Nanobody design against an Oceanospirillales LprI-like protein

The target is a lysozyme inhibitor LprI-like N-terminal domain-containing protein from Oceanospirillales, possibly just one domain of it.

Target sequence: MTNCTNVALAEWDDELNRIYRELRLQLGEGARDSLLIAQRKWIEYKEAEIQNINAIYGSLDGTMYIPMRANAILTITKSRTLELKSYLALVSK

Starting nanobody, numbered sequentially along the chain: QVQLVESGGGLVQAGGSLRLSCAASGFIFSIDKMAWYRQAPGKEREWVAAIYSSGGSTKYADSVKGRFTISRDNAKNTVYLQMNSLKPEDTAVYYCYVQYATSYWGQGTQVTVSA

All structures and binding effects here are model predictions, and experiments might show something different.

The first trial is Thr102Glu, in the binder's CDR3, where the threonine rests against the target's Asp13 and Trp42 and hydrogen-bonds to Lys46. For this variant, we'd expect binding to be much weaker than the starting design's. No reliable bound structure emerges. Glutamate could pair with Lys46, but it is probably too long for the space and repelled by Asp13.

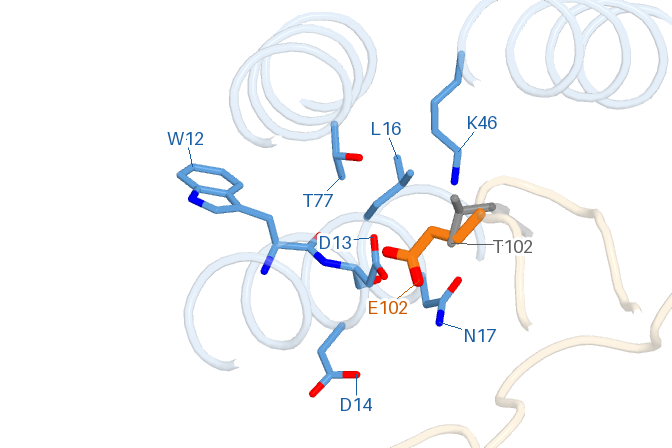
Thr102Glu laid onto the earlier pose near Asp13 and Lys46, with the old side chain gray, the new one orange and target residues blue. Throughout, dashed lines are the polar contacts of just the one model drawn; some don't hold up in repeat predictions, and the text doesn't count them.

The starting design remains the incumbent, the best so far. Next is Ala101Gln, also in CDR3. The alanine nestles against the target's Leu16, Asn17 and Tyr20, and its backbone hydrogen-bonds to Gln39. The predicted outcome is a large loss of binding. The binder's placement becomes uncertain, suggesting that a site fitted to a methyl group cannot take glutamine.

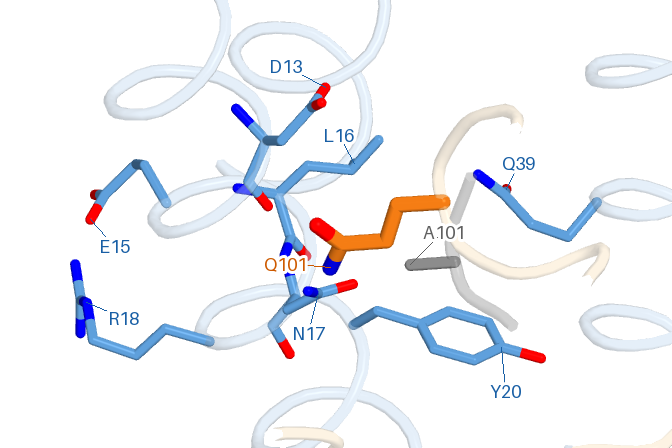
Ala101Gln laid onto the earlier pose, with target Leu16, Asn17, Tyr20 and Gln39.

Thr102Trp replaces the threonine lying among the target's Asp13, Trp42 and Lys46. On a quick pass, it seems to hurt predicted binding badly. The model cannot settle on a complex. Tryptophan has no charge, so its bulk is the likely problem.

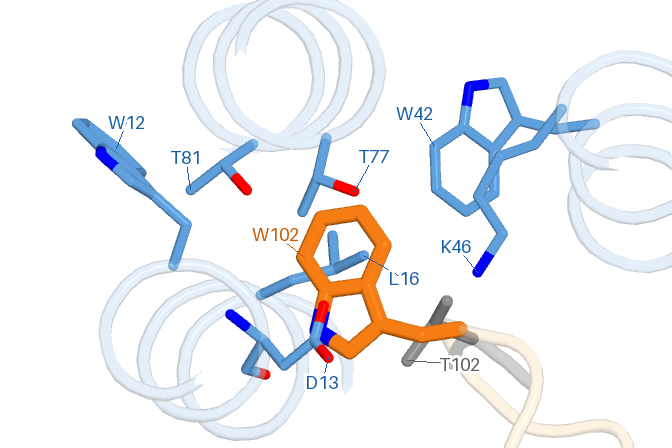
Thr102Trp laid onto the earlier pose, with target Asp13, Trp42 and Lys46.

Asp32Tyr changes a CDR1 residue that touches the target's Leu36 and forms a salt bridge with Arg40. We'd expect binding to be far weaker than the incumbent's. There is no dependable structure to inspect, but tyrosine cannot make that salt bridge, and its ring may also crowd the site.

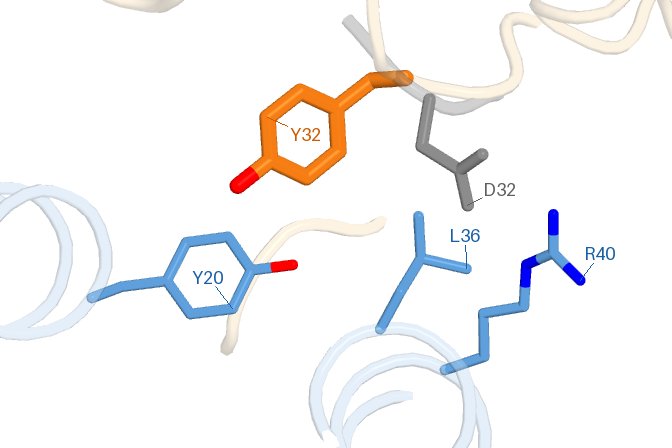
Asp32Tyr laid onto the earlier pose, with target Tyr20, Leu36 and Arg40.

In CDR2, Tyr52Asp replaces a tyrosine that only grazes the target's Arg40. The computed outcome is a large loss of binding, with the bound arrangement left in doubt. So faint a contact does not explain this, especially as aspartate should suit arginine. The ring may support the binder's own loops.

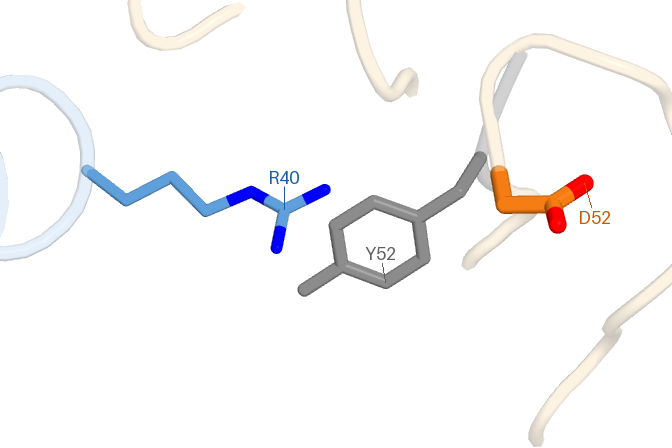
Tyr52Asp laid onto the earlier pose, with target Arg40.

The next trial combines Ile28Tyr, Asp32Tyr and Tyr52Trp. In the incumbent, Ile28 of CDR1 leans on the target's Arg21, Asp32 contacts Leu36 and Arg40, and Tyr52 brushes Arg40. The set seems to hurt predicted binding severely, and yields no trustworthy complex. Asp32Tyr does similar damage alone, so the other swaps cannot be judged.

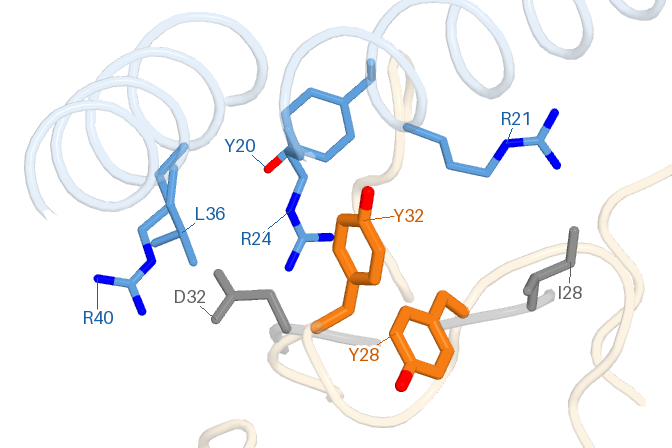
Ile28Tyr and Asp32Tyr laid onto the earlier pose, with target Arg21, Leu36 and Arg40.

Thr102Met returns to the threonine that touches the target's Asp13 and Trp42 and bonds to Lys46. We'd expect binding to be weaker than the incumbent's. The placement is again uncertain, though the setback is smaller than with glutamate or tryptophan. Methionine's flexibility may ease the crowding, but it has no hydroxyl for Lys46.

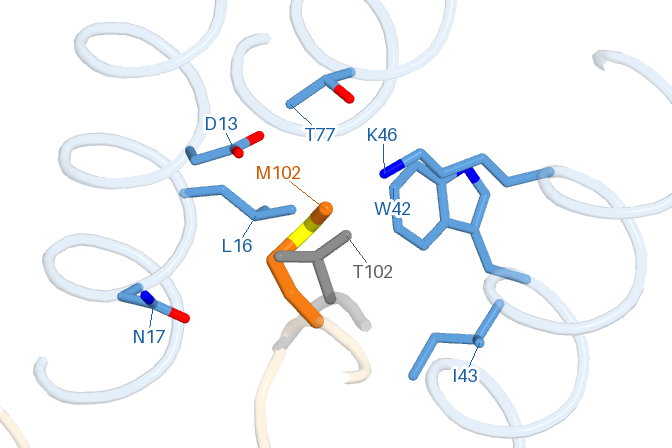
Thr102Met with target Asp13, Trp42 and Lys46.

Thr102Ser removes a methyl group from the same residue, beside the target's Asp13, Trp42 and Lys46. The predicted outcome is a gain in binding, and this variant becomes the incumbent. Serine keeps the hydrogen bond to Lys46 while giving up the packing against Asp13 and Trp42. Together, the swaps here suggest a tight site that favors a hydroxyl with minimal bulk.

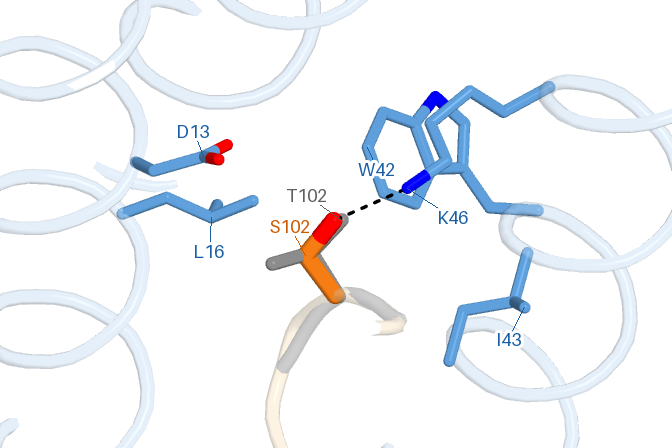
Thr102Ser with target Asp13, Trp42 and Lys46.

Phe27Asn alters a CDR1 residue in only glancing contact with the target's Asn17. On a quick pass, it seems to help predicted binding, and it joins Ser102 in the incumbent. The asparagine lightly touches Asn17, Arg18 and Arg21, while the binder's Asp32 regains contact with Leu36. An amide plausibly suits this polar patch better than a hydrophobic ring, though such light contacts leave the reason uncertain.

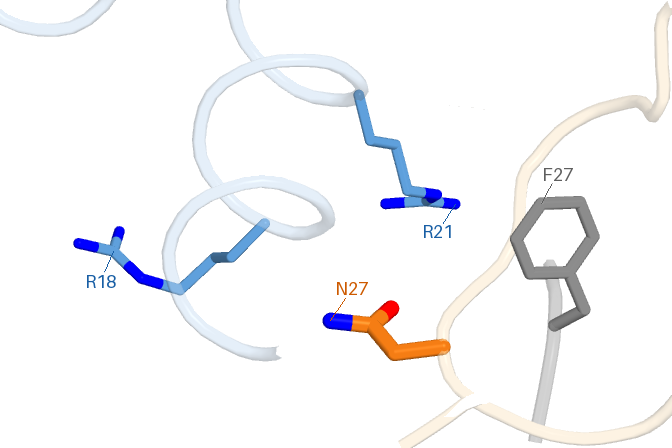
Phe27Asn, with the old binder laid onto the new pose, near target Arg18 and Arg21.

Ser54Asp changes a CDR2 serine that has no consistent contact with the target. We'd expect binding to be on par with the incumbent's, and the swap is not kept. The aspartate just reaches the target's Arg40, probably too loosely for the opposite charges to matter much.

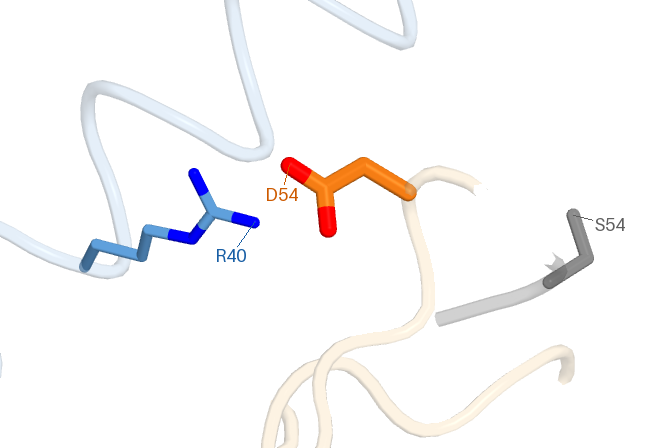
Ser54Asp, with the old binder laid onto the new pose, near target Arg40.

Ser54Asp is then tried with the CDR3 swaps Tyr97Lys and Tyr100Gln. Ser54 has no regular partner, Tyr97 touches and hydrogen-bonds to the target's Glu47, and Tyr100 lies against Asn17 and Tyr20. The computed outcome is no real change in binding, so the incumbent stands. Asp54 forms a salt bridge with Arg40, Lys97 forms one with Glu47, and Gln100 hydrogen-bonds to Asn17. The binder's Phe29 gains contact with Asn17 and Tyr20, but its Ser103 loses a hydrogen bond to Lys46. The gains and losses may cancel.

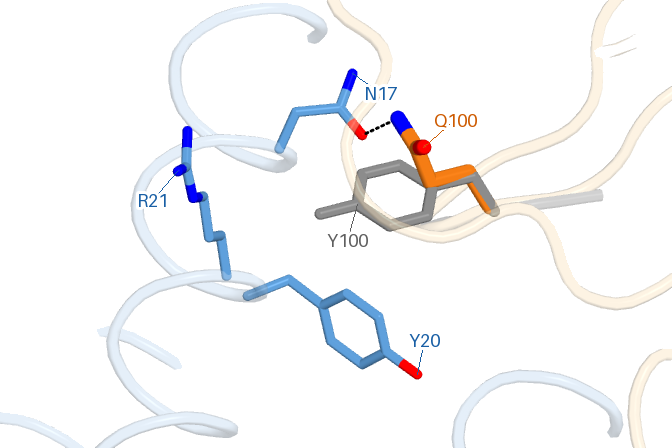
Tyr100Gln with target Asn17, Tyr20 and Arg21.

Ile28Gln replaces a CDR1 side chain that by now only skims the target's Arg21. It seems neutral for predicted binding and is not carried forward. Gln28 makes a backbone hydrogen bond to Arg21, but its side chain appears to contribute little.

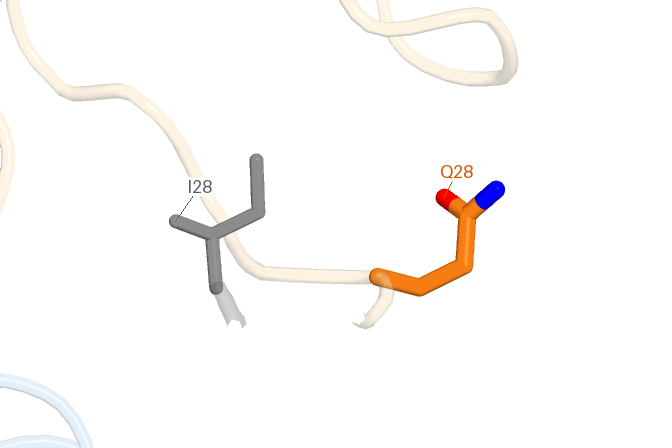
Ile28Gln, with the old binder laid onto the new pose and no target residue close enough to draw.

Tyr100Ser, Ala101Val and Ser102Met come together in CDR3. The original residues cover the target's Leu16, Asn17 and Tyr20 and hydrogen-bond to Gln39 and Lys46. We'd expect binding to be much weaker than the incumbent's. The binder finds no well-defined position. Enlarging both 101 and 102 plausibly overfills the site, but no single swap can be blamed.

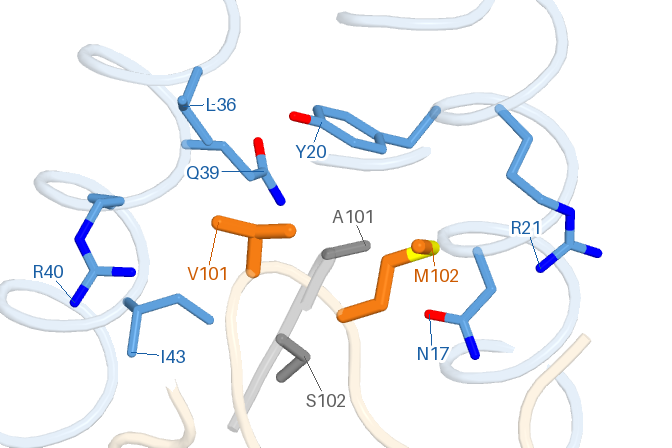
Ala101Val and Ser102Met with target Asn17, Tyr20, Gln39 and Ile43.

Tyr104Phe removes the hydroxyl from a CDR3 tyrosine that rests on the target's Asp13 and hydrogen-bonds to Asp13 and Asn17. The predicted outcome is a large loss of binding. Phenylalanine merely sits against Asn17. The binder's Ser102 picks up a hydrogen bond to Asp13, but Gln1 loses its backbone bond to Asp14 and Ser103 its bond to Lys46. The hydroxyl appears to anchor a wider polar network.

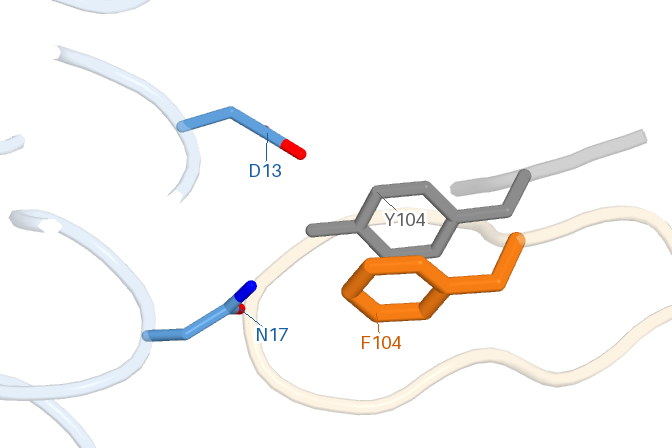
Tyr104Phe with target Asp13 and Asn17.

Ala101Met revisits the alanine tucked against the target's Leu16, Asn17 and Tyr20, with its backbone bonded to Gln39. On a quick pass, it seems to hurt predicted binding sharply, and no reliable complex results. Polar glutamine and hydrophobic methionine fare alike here, which points to size as the limit.

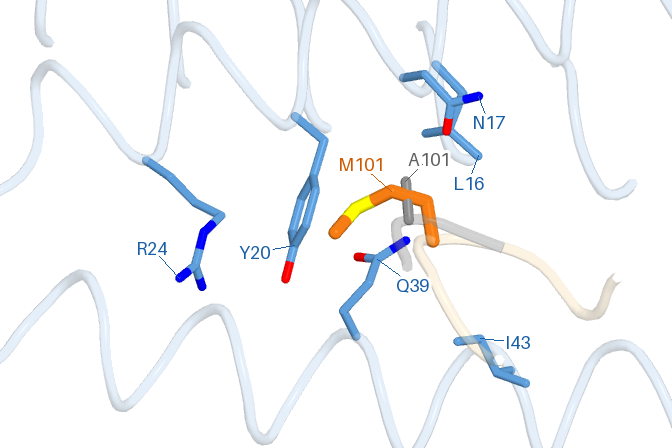
Ala101Met laid onto the earlier pose, with target Leu16, Asn17, Tyr20 and Gln39.

Another trial combines Asn27His, Ala101Trp and Ser102Trp. Asn27 brushes the target's Asn17, Arg18 and Arg21, Ala101 fits against Leu16, Asn17 and Tyr20, and Ser102 bonds to Lys46. We'd expect binding to be far weaker than the incumbent's. The bound geometry is unresolved. Tryptophans at these apparently cramped CDR3 positions are the likely cause, and the histidine's effect is unknown.

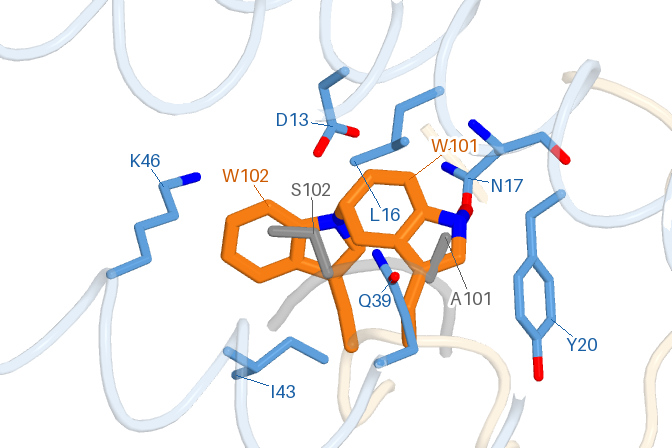
Ala101Trp and Ser102Trp with target Asp13, Leu16, Tyr20 and Lys46.

Tyr100Glu replaces the CDR3 ring that lies against the target's Asn17 and Tyr20. The computed outcome is a loss of binding. Glu100 forms a salt bridge with Arg21, and the binder's Asn27 gains hydrogen bonds to Asp14 and, through the backbone, to Arg21. These apparently do not make up for leaving Asn17 and Tyr20, or for the cost of drawing a charge out of water.

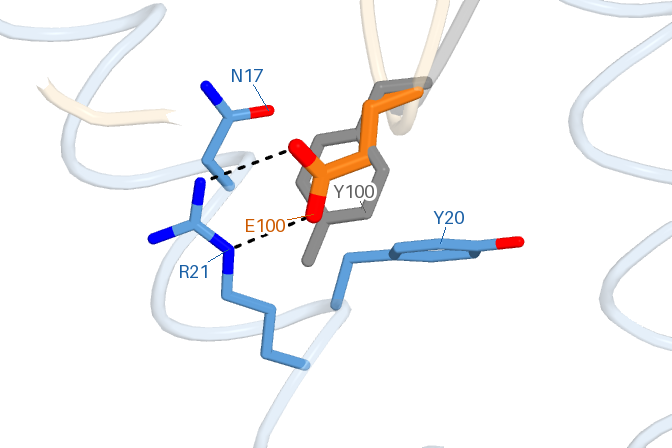
Tyr100Glu with target Asn17, Tyr20 and Arg21.

Ser54Asp and Tyr100Gln return, now with Gly55Asp in CDR2. Neither Ser54 nor Gly55 touches the target consistently, while Tyr100 rests on Asn17 and Tyr20. The combination seems to help predicted binding and becomes the incumbent. Asp54 forms a salt bridge with Arg40, Gln100 hydrogen-bonds to Asn17, and Asp55 has no stable partner. The binder's Asn27 bonds to Asp14, and both Asn27 and Phe29 settle against Asn17. Unlike the earlier neutral combination, this one keeps Tyr97 and adds Asp55. Either difference could matter, so no swap gets individual credit.

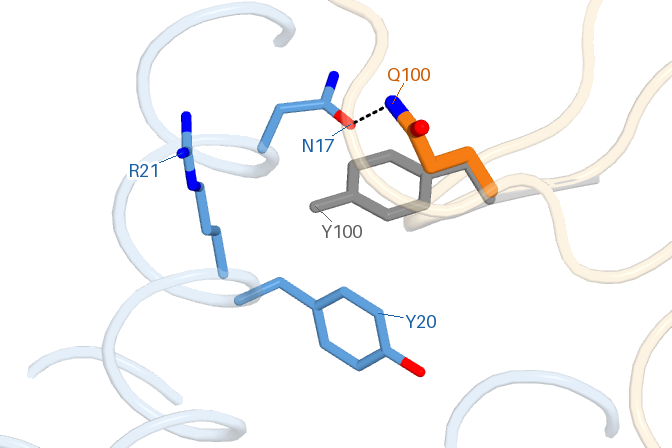
Tyr100Gln with target Asn17, Tyr20 and Arg21.

That variant is the best overall. It carries Phe27Asn, Ser54Asp, Gly55Asp, Tyr100Gln and Thr102Ser, has a confidently modelled interface, and is predicted to bind far better than the start.

Final sequence: QVQLVESGGGLVQAGGSLRLSCAASGNIFSIDKMAWYRQAPGKEREWVAAIYSDDGSTKYADSVKGRFTISRDNAKNTVYLQMNSLKPEDTAVYYCYVQQASSYWGQGTQVTVSA

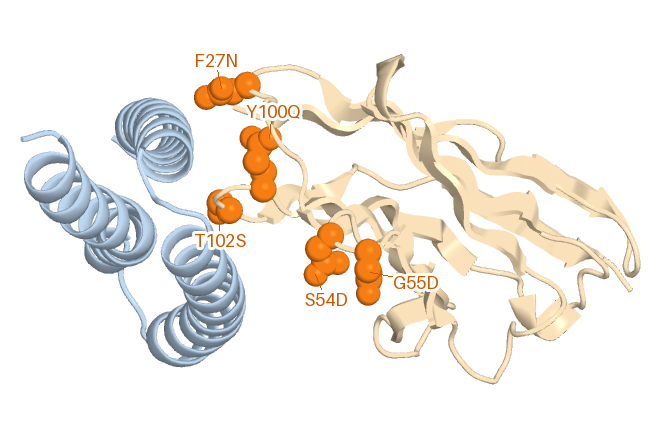
The final complex, with the target pale blue, the binder pale orange and the changed side chains as orange spheres.

The predictions favor a binder that lays a compact CDR3 against the target's helices. Binder position 101 wants alanine, close against Leu16, Asn17 and Tyr20, and position 102 wants serine's small hydroxyl for Lys46. Tyr104 needs its hydroxyl for Asp13 and Asn17. The binder's Tyr97 and Ser103 bond to Glu47, Ser103 also reaches Lys46, and Gln99 rests on Ile43, though none of these is tested alone.

Around that core, the predictions favor Asp32 paired with the target's Arg40, and asparagine at binder position 27, near Asp14 and Asn17. Glutamine at 100 and aspartates at 54 and 55 are favored as a set, with the binder's Phe29 covering Asn17, Tyr20 and Arg21. The swaps to avoid are larger side chains at 101 or 102, tyrosine at 32, aspartate at 52, glutamate at 100 and phenylalanine at 104. A new salt bridge is no guarantee of better predicted binding against this target.